The starting design was a 68-residue helical minibinder that sat with its second and third helices against a glutathione S-transferase from Gammaproteobacteria. The structures were predicted and the binding outcomes computed from them, so nothing here was measured.

Target: MELTLYGAIISPFVRKVRLFMLEKGFEYQFEQILPRQVPEWYWKISPLGRIPGLKDGEQSFADSSVICHYLEDKYPSKSNLCGETPLERARISWFEKYADYEIAPLATFTVFFNRVLARPMGLEVNQAAIDSALNKLPKHWDYLEQQLEGKQYLVANRLTLADLALVTHWVNFAYGGEQLDAERWPNLVAHKERVLGRDSAKALLVEEAAFMQKMAASN

Starting binder: SRPEELLELLRENSDDRMSAFALMQALAAAVAKEKGKTSPADAQRAFDLAKEGLRSGMTPDEFLERVS

Folding the sequences together gives this model.
């Protein structure tokens, strides 16, 4: 097994895959690829130039969801994170797509991007977009709060890709200076703390905190 | 910013998902503004168009055509 993961450590989709690999006990090499400065050879791994990308020997894959499902199916372990039955797989996929398509555009692509990345990248901060995203997110948090009622995890009473796909955007949302209201969303806060309190997440967040501090000091 | 400037920035940043989304949203809003459409509903439409453009993998020129 010779795995190389490509990306940037503060990318939520890269973090999703890194959490997945650590929870399953994979050993892998990590190579930094910065969006907008993608080397020519990387396009053969990721045809859209997006991160993450994975290489497994001679095979290459793009898309964080594709990568996780490939690794689950090719290298099965006791820690099945993608679902053991068709129903579990469908429910886990629902939450992964919900996080990727409904949460990411608001929490990550809007709030995090404008507050953390826009200015360093020479782009204007879009405050109106930030305000609009912050007005839209509570309905999504309400839905996820309800889905977590009486549960420690989103699906199957165990950690799955559903949980990883959600909390990865929470990390970027927090880098954007936002915090969940524990009085309104106690289940969501408890879930975030539970998943991010795992050894896999702690290791990654220490590395990211150092990177975030360095990026802030470069202003 | 004028739509022409935003389109060029989008071309330069189209392989960065977060930048592309932000620029698509700004471009859609700028095109709508030239048509006198600056309501909250128009801002929501710009967000929805950016979400569509990114998800569908539209090129910058395809996106401009979509929002024009």
């Amino acid at each position: 097994m010779e795995l190389t993961l490509y990306g940037a450590i503060i990318s939520p989709f890269v973090r999703k895959v890194r959490l997945f690999m650590l929870e399953k006990g994979f050993e892998y090499q990590f190579e930094q690829i910065l969006p907008r400065q993608v080397p020519e050879w990387y396009w053969k791994i990721s045809p859209l130039g997006r991160i993450p990308g994975l290489k497994d020997g001679e095979q290459s894959f793009a898309d964080s969801s594709v990568i996780c499902h490939y690794l689950e199916d090719k290298y099965p372990s006791k820690s099945n994170l993608c679902g053991e039955t068709p129903l579990e797989r469908a429910r886990i996929s629902w939450f992964e797509k919900y996080a990727d398509y409904e949460i990411a555009p608001l929490a990550t692509f809007t709030v995090f991007f404008n507050r953390v990345l826009a200015r360093p990248m020479g782009l204007e901060v879009n405050q109106a977009a930030i305000d609009s995203a912050l007005n839209k997110l509570p309905k999504h948090w309400d839905y996820l709060e309800q889905q977590l009622e009486g549960k420690q995890y989103l699906v199957a009473n165990r950690l799955t890709l559903a949980d990883l796909a959600l909390v990865t955007h929470w990390v970027n949302f927090a880098y954007g200076g936002e915090q969940l209201d524990a009085e309104r969303w106690p289940n969501l806060v408890a879930h975030k703390e539970r998943v991010l309190g795992r050894d896999s997440a702690k290791a990654l967040l220490v590395e990211e905190a150092a990177f975030m501090q360095k990026m802030a000091a470069s202003n | 910013s004028r739509p022409e400037e935003l389109l060029e920035l989008l071309r330069e940043n189209s392989d960065d998902r977060m930048s592309a989304f932000a620029l698509m949203q700004a471009l859609a809003a700028a095109v709508a503004k030239e048509k006198g459409k600056t309501s909250p509903a128009d801002a929501q439409r710009a967000f929805d168009l950016a979400k569509e453009g990114l998800r569908s993998g539209m090129t910058p020129d395809e996106f401009l055509e979509r929002v024009s």

On binder helix 2, M18, F21 and A22 covered a hydrophobic patch built around target F109 and F113, while D16 in the preceding loop rested against target P35 and R36. Helix 3 laid F47 on target P105 and L106, and its K51 formed a salt bridge with target E102. Each variant was made from and compared with the best design so far, the reference.

## Round 1: F21M, A22S, L54K

Together, F21M, A22S and L54K were predicted to diminish binding greatly. Binder F21 and L54 had both leaned on target F109, and A22 on F113, but the variant had no reliable placement. Bringing a hydroxyl and a charge to this aromatic patch was probably costly, though no single mutation could be blamed. The start remained the reference.

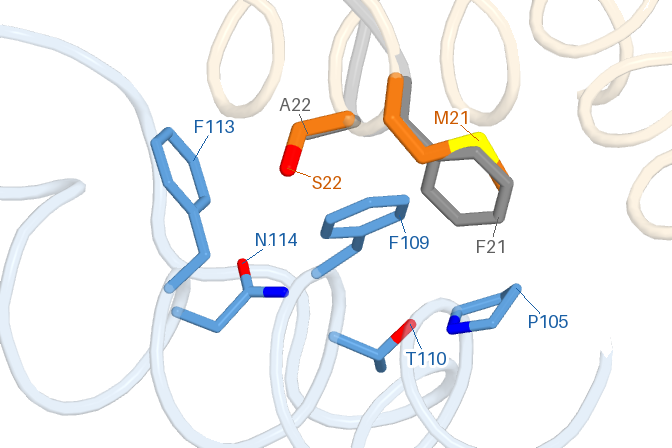
A22S and F21M overlaid on the earlier pose, with old side chains gray, new ones orange and target residues, including P105, F109 and F113, blue. These views use one predicted model apiece and draw its polar contacts as dashes; a bond that most other predictions lack is treated as absent in the text.

## Round 2: M18E, S19I, R55Q

The M18E, S19I and R55Q variant was a far poorer predicted binder and was dropped. Binder M18 had nestled among target T108, F109, F112 and F113, with S19 beside F113, while R55 only grazed Y101. No convincing complex emerged. Burying a carboxylate among phenylalanines seemed the likeliest problem, but M18E was never tested alone.

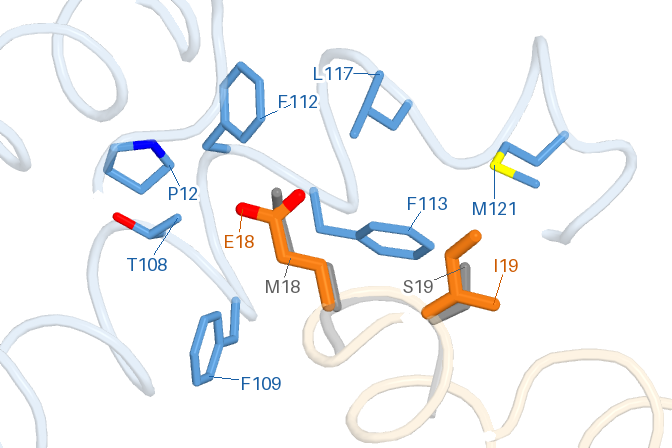
M18E and S19I with target T108, F109, F112 and F113.

## Round 3: D16Y

The predicted effect of D16Y was strongly negative, and aspartate stayed. This binder loop residue had lain against target P35 and R36. A bulky, neutral ring may have crowded the loop or given up attraction to the arginine, but the new pose was too uncertain to tell.

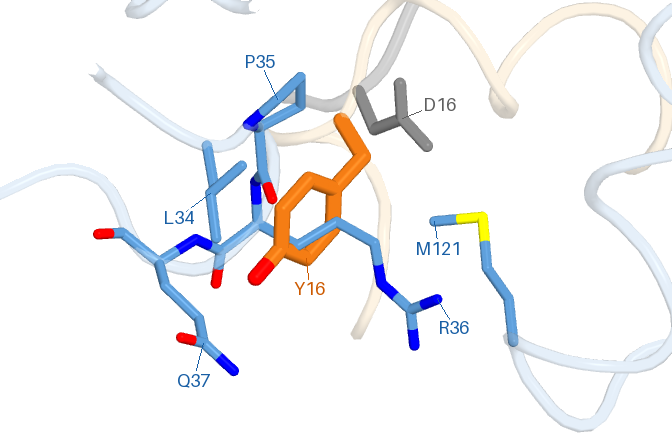
D16Y overlaid on the earlier pose beside target P35 and R36.

## Round 4: S1Y

With S1Y, the design was predicted to bind far more weakly, so it was set aside. The binder's N-terminal serine had merely brushed target E124, yet the variant could not be placed with confidence. That marginal contact did not explain the loss.

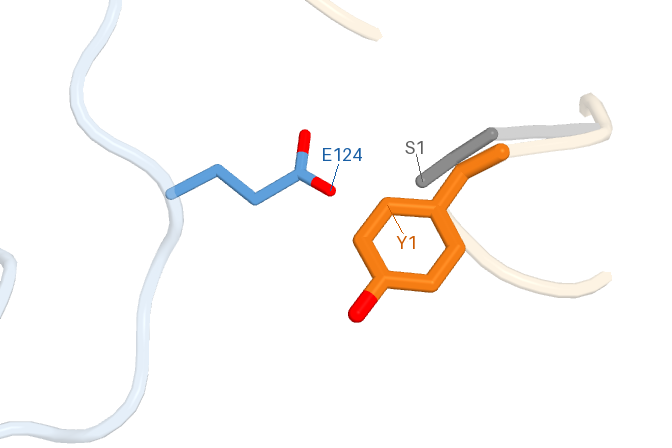
S1Y superimposed on the earlier pose near target E124.

## Round 5: R55P

R55P left predicted binding essentially unchanged and was not kept. Proline, on binder helix 3, settled against target Y101, which arginine had hardly reached. Binder D15 and K51 gained packing on target G49 and P105, respectively, while binder L54 left target F109, so gains and losses may have cancelled.

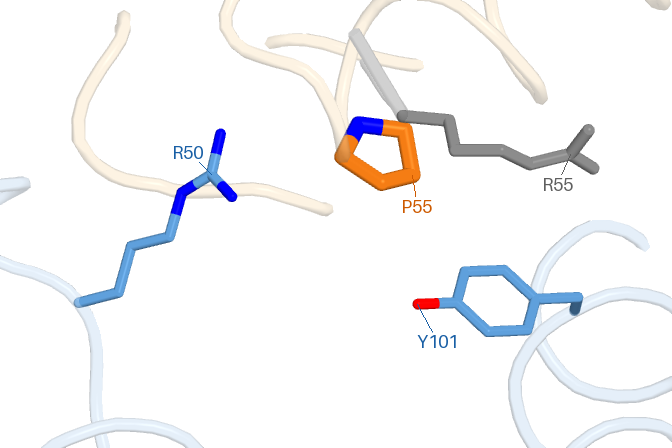
R55P with target R50 and Y101.

## Round 6: D15S, R17M, F21I

Combining D15S, R17M and F21I gave a much poorer predicted binder, leaving the reference unchanged. Binder D15 had skirted the target loop around G49, R17 had contacted target F13 and F109, and F21 had covered P105 and F109. Although R17M removed a positive charge near target R50, no dependable pose remained, and the three effects could not be separated.

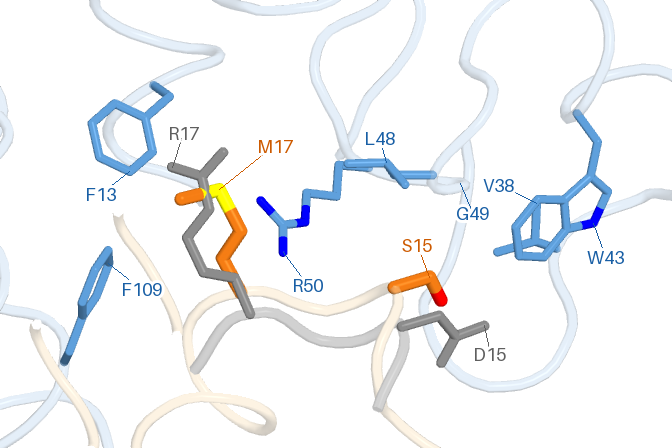
D15S and R17M with target F13, W43, R50 and F109.

## Round 7: F47Q

F47Q was predicted to boost binding and entered the reference. On binder helix 3, glutamine gave up target P105 but kept L106, and hydrogen-bonded to target S132, K136 and the backbone of A129 and A133. Its amide apparently suited this polar rim of the hydrophobic patch. Target K136 also traded a hydrogen bond with binder Q44 for a salt bridge with binder D48.

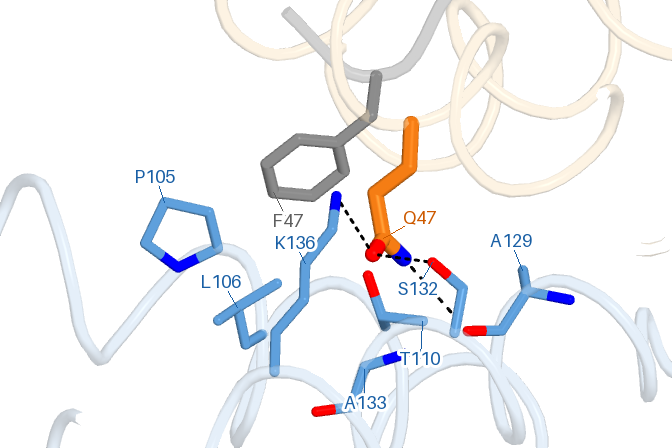
F47Q among target L106, A129, S132, A133 and K136.

## Round 8: A26N

A26N made a far better predicted binder, which became the reference. The alanine on binder helix 2 had scarcely reached target N126, whereas asparagine hydrogen-bonded to it. Pairing the two amides plausibly secured this edge of the interface, even though a salt bridge between binder R55 and target E102 was lost.

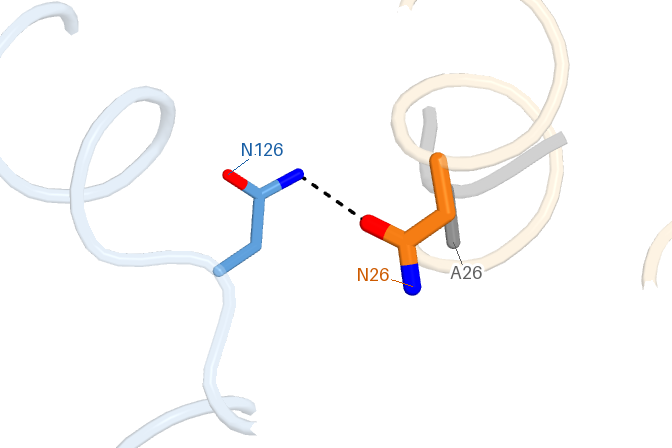
A26N opposite target N126.

## Round 9: Q25K

Q25K was predicted to diminish binding sharply and was discarded. The glutamine on binder helix 2 had hydrogen-bonded to target T110; with lysine, the binder found no clear position. A charged group that cannot accept hydrogen bonds may have been a poor substitute so near the aromatic patch.

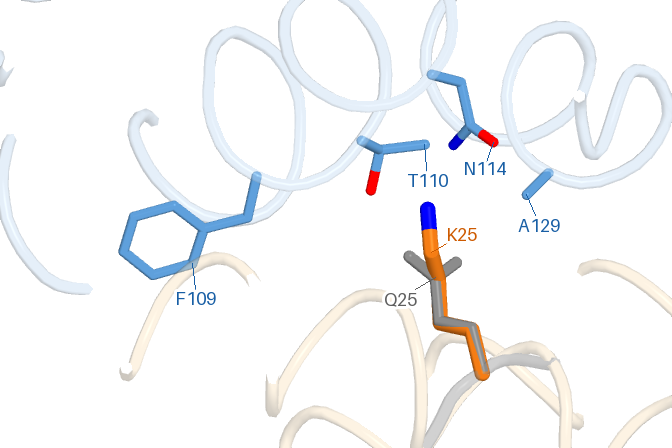
Q25K laid onto the earlier pose near target F109, T110 and A129.

## Round 10: D15N, F21M, R55Q

The joint predicted effect of D15N, F21M and R55Q was positive, and all three were carried forward. Where binder D15 had rested on target W43, N15 hydrogen-bonded to the backbone of target P35 and G49 and, through its own backbone, to R50. Binder M21 kept target F109 but not P105, and Q55 added a hydrogen bond to the backbone of target Y101. The new bonds may have driven the gain, though no mutation was isolated. F21M and R55Q were evidently tolerable here, despite their part in rounds 1 and 2.

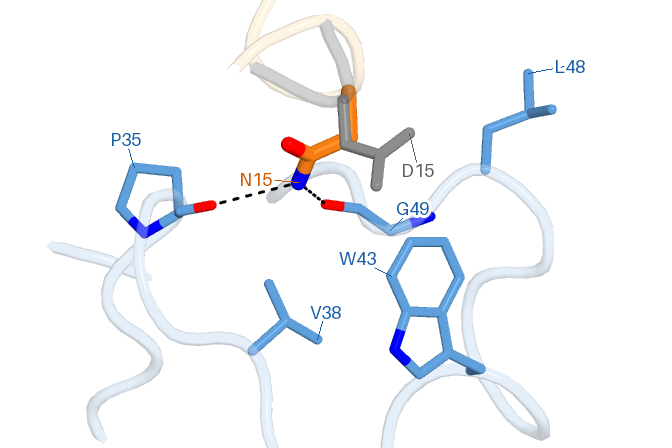
D15N with target P35, W43 and G49.

## Round 11: A22R, Q25F, Q44F

A variant carrying A22R, Q25F and Q44F was predicted to bind much more weakly and went no further. Binder A22 had sat against target F113, Q25 had bonded to T110, and Q44 had contacted K136. No trustworthy pose survived. The larger side chains could have crowded the interface, and phenylalanine could not replace the bond to target T110.

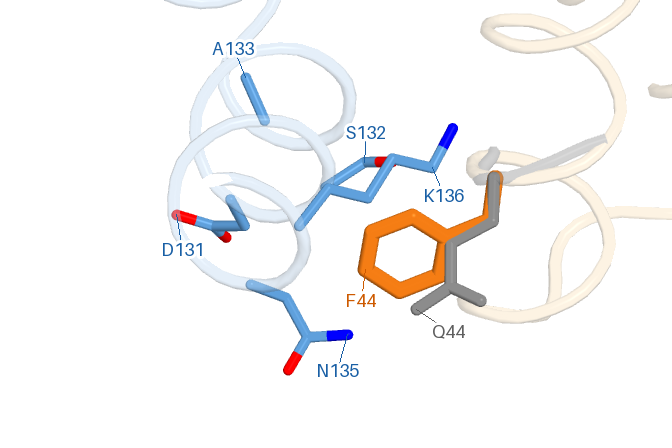
Q44F overlaid on the earlier pose near target S132, N135 and K136.

## Round 12: S19V, Q25H, Q47Y

S19V, Q25H and Q47Y together had a negative predicted effect, so the reference held. Binder V19 gained packing on target F113 and M121, but H25 rested on target A129 without the bond to T110. Binder Y47 lay over target P105, L106 and K136, lacking glutamine's hydrogen bonds. The added packing apparently did not repay the combined losses.

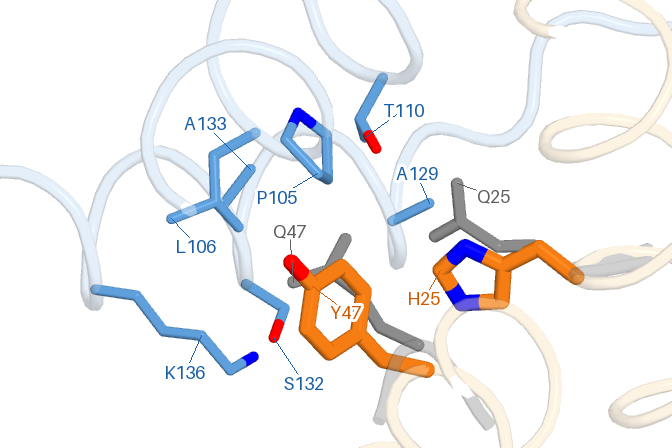
Q47Y and Q25H with target P105, L106, T110, A129 and K136.

## Round 13: Q47F

The reversion Q47F was about neutral for predicted binding, and glutamine was retained. Phenylalanine exchanged the hydrogen bonds around target S132 for packing on target P105, L106 and K136. Glutamine's advantage in round 7 therefore seemed to depend on the rest of the binder; the contacts did not show why.

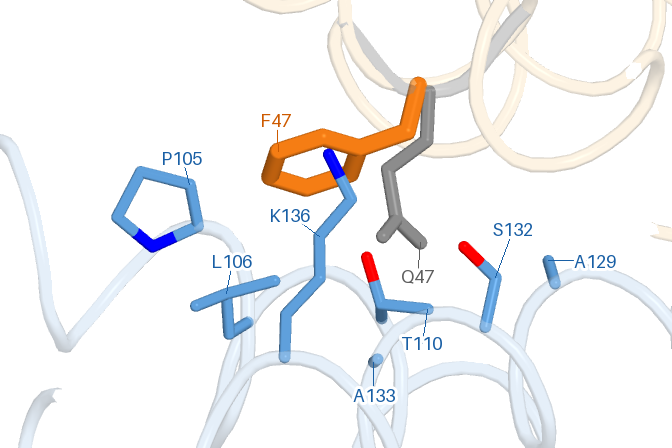
Q47F beside target P105, L106, S132 and K136.

## Round 14: M21L

M21L produced a poorer predicted binder and was not adopted. Leucine touched target P105 as well as F109, but binder Q25, a helical turn away, lost its bond to target T110 and lay against A129. The branched side chain may have disturbed that neighbouring interaction.

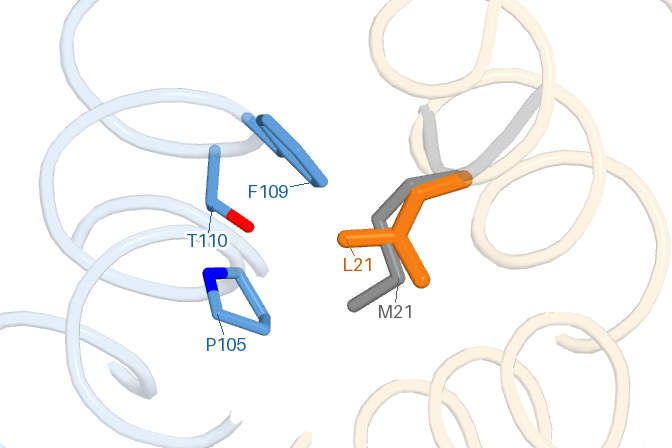
M21L with target P105, F109 and T110.

## Round 15: Q25K

On the updated reference, Q25K again had a large negative predicted effect and was rejected. Replacing the hydrogen-bond partner of target T110 once more left the pose unresolved, suggesting that lysine suited this site in neither background.

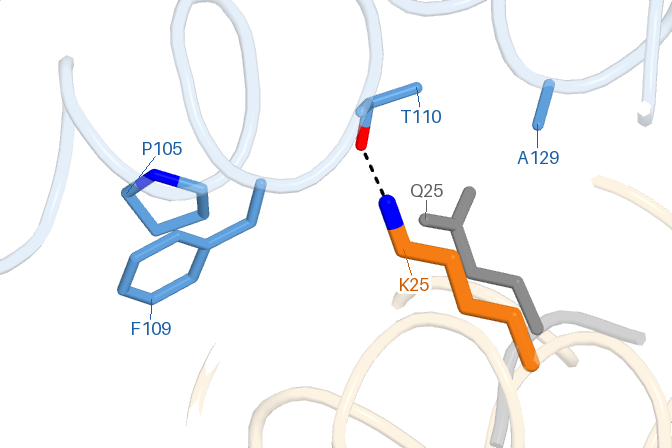
Q25K near target F109, T110 and A129.

## Round 16: Q25H, D48L, K51E

Q25H, D48L and K51E were jointly predicted to diminish binding severely, and none was kept. Binder H25 again met target A129 instead of T110, and L48 lost the salt bridge to target K136 without finding a stable contact. The charge-reversed binder E51 abandoned target E102 for K136. That new pairing probably could not replace the original charge pattern and hydrogen bond.

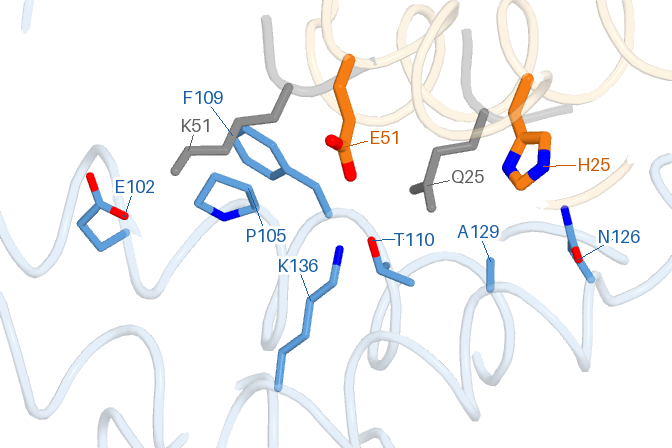
Q25H and K51E with target E102, T110, A129 and K136.

## Round 17: A43L

The A43L variant was predicted to bind more weakly, so alanine remained. Both side chains reached from binder helix 3 to target A128, but with leucine, binder Q25 lost its bond to target T110. The extra bulk may have nudged the binder out of register.

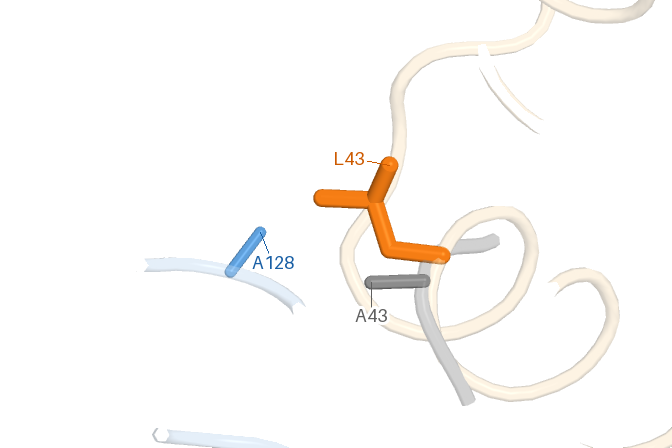
A43L against target A128.

## Round 18: N15D, M21F, Q47Y

N15D, M21F and Q47Y yielded a poorer predicted binder, and the reference stood. Binder D15 returned to target W43 without the loop hydrogen bonds, F21 regained target P105, and Y47 swapped hydrogen bonding for packing. Aspartate cannot donate to backbone carbonyls as asparagine can, which may have contributed, though its effect was not isolated.

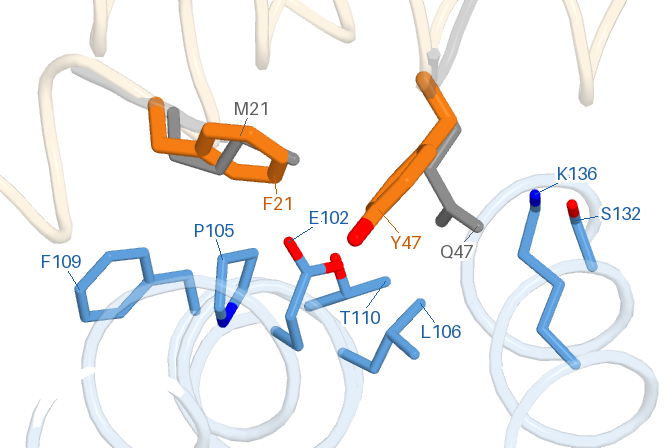
Q47Y and M21F with target P105, L106, F109 and K136.

## The final design

The best design came from round 10. It carried D15N, F21M, A26N, F47Q and R55Q, had a confidently modelled interface, and was a far better predicted binder than the start.

Final binder: SRPEELLELLRENSNDRMSAMALMQNLAAAVAKEKGKTSPADAQRAQDLAKEGLQSGMTPDEFLERVS

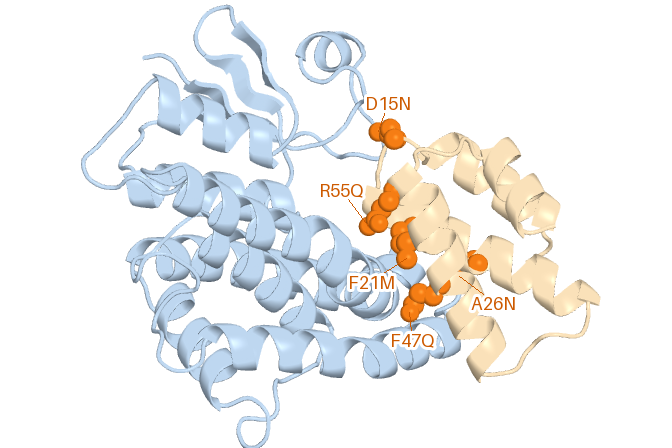
The final complex, with the target pale blue, the binder pale orange and side chains differing from the start as orange spheres.

The predictions favored a nonpolar centre, with binder M18, M21, a small A22 and L54 covering the patch around target F109 and F113. Around it they favored neutral amides: N26 for target N126, the largest single gain; Q25 for target T110; and, with less direct support, N15 and Q55 for the target backbone. Binder position 47 accepted glutamine or phenylalanine in the final background. The preferred design also kept D16 in the loop, and D48 and K51 opposite target K136 and E102.

Among single binder mutations, the predictions disfavored lysine at 25, leucine at 21 or 43, and tyrosine at 1 or 16. Combined mutations also argued against new charges on the aromatic patch and against disrupting the salt bridges of helix 3.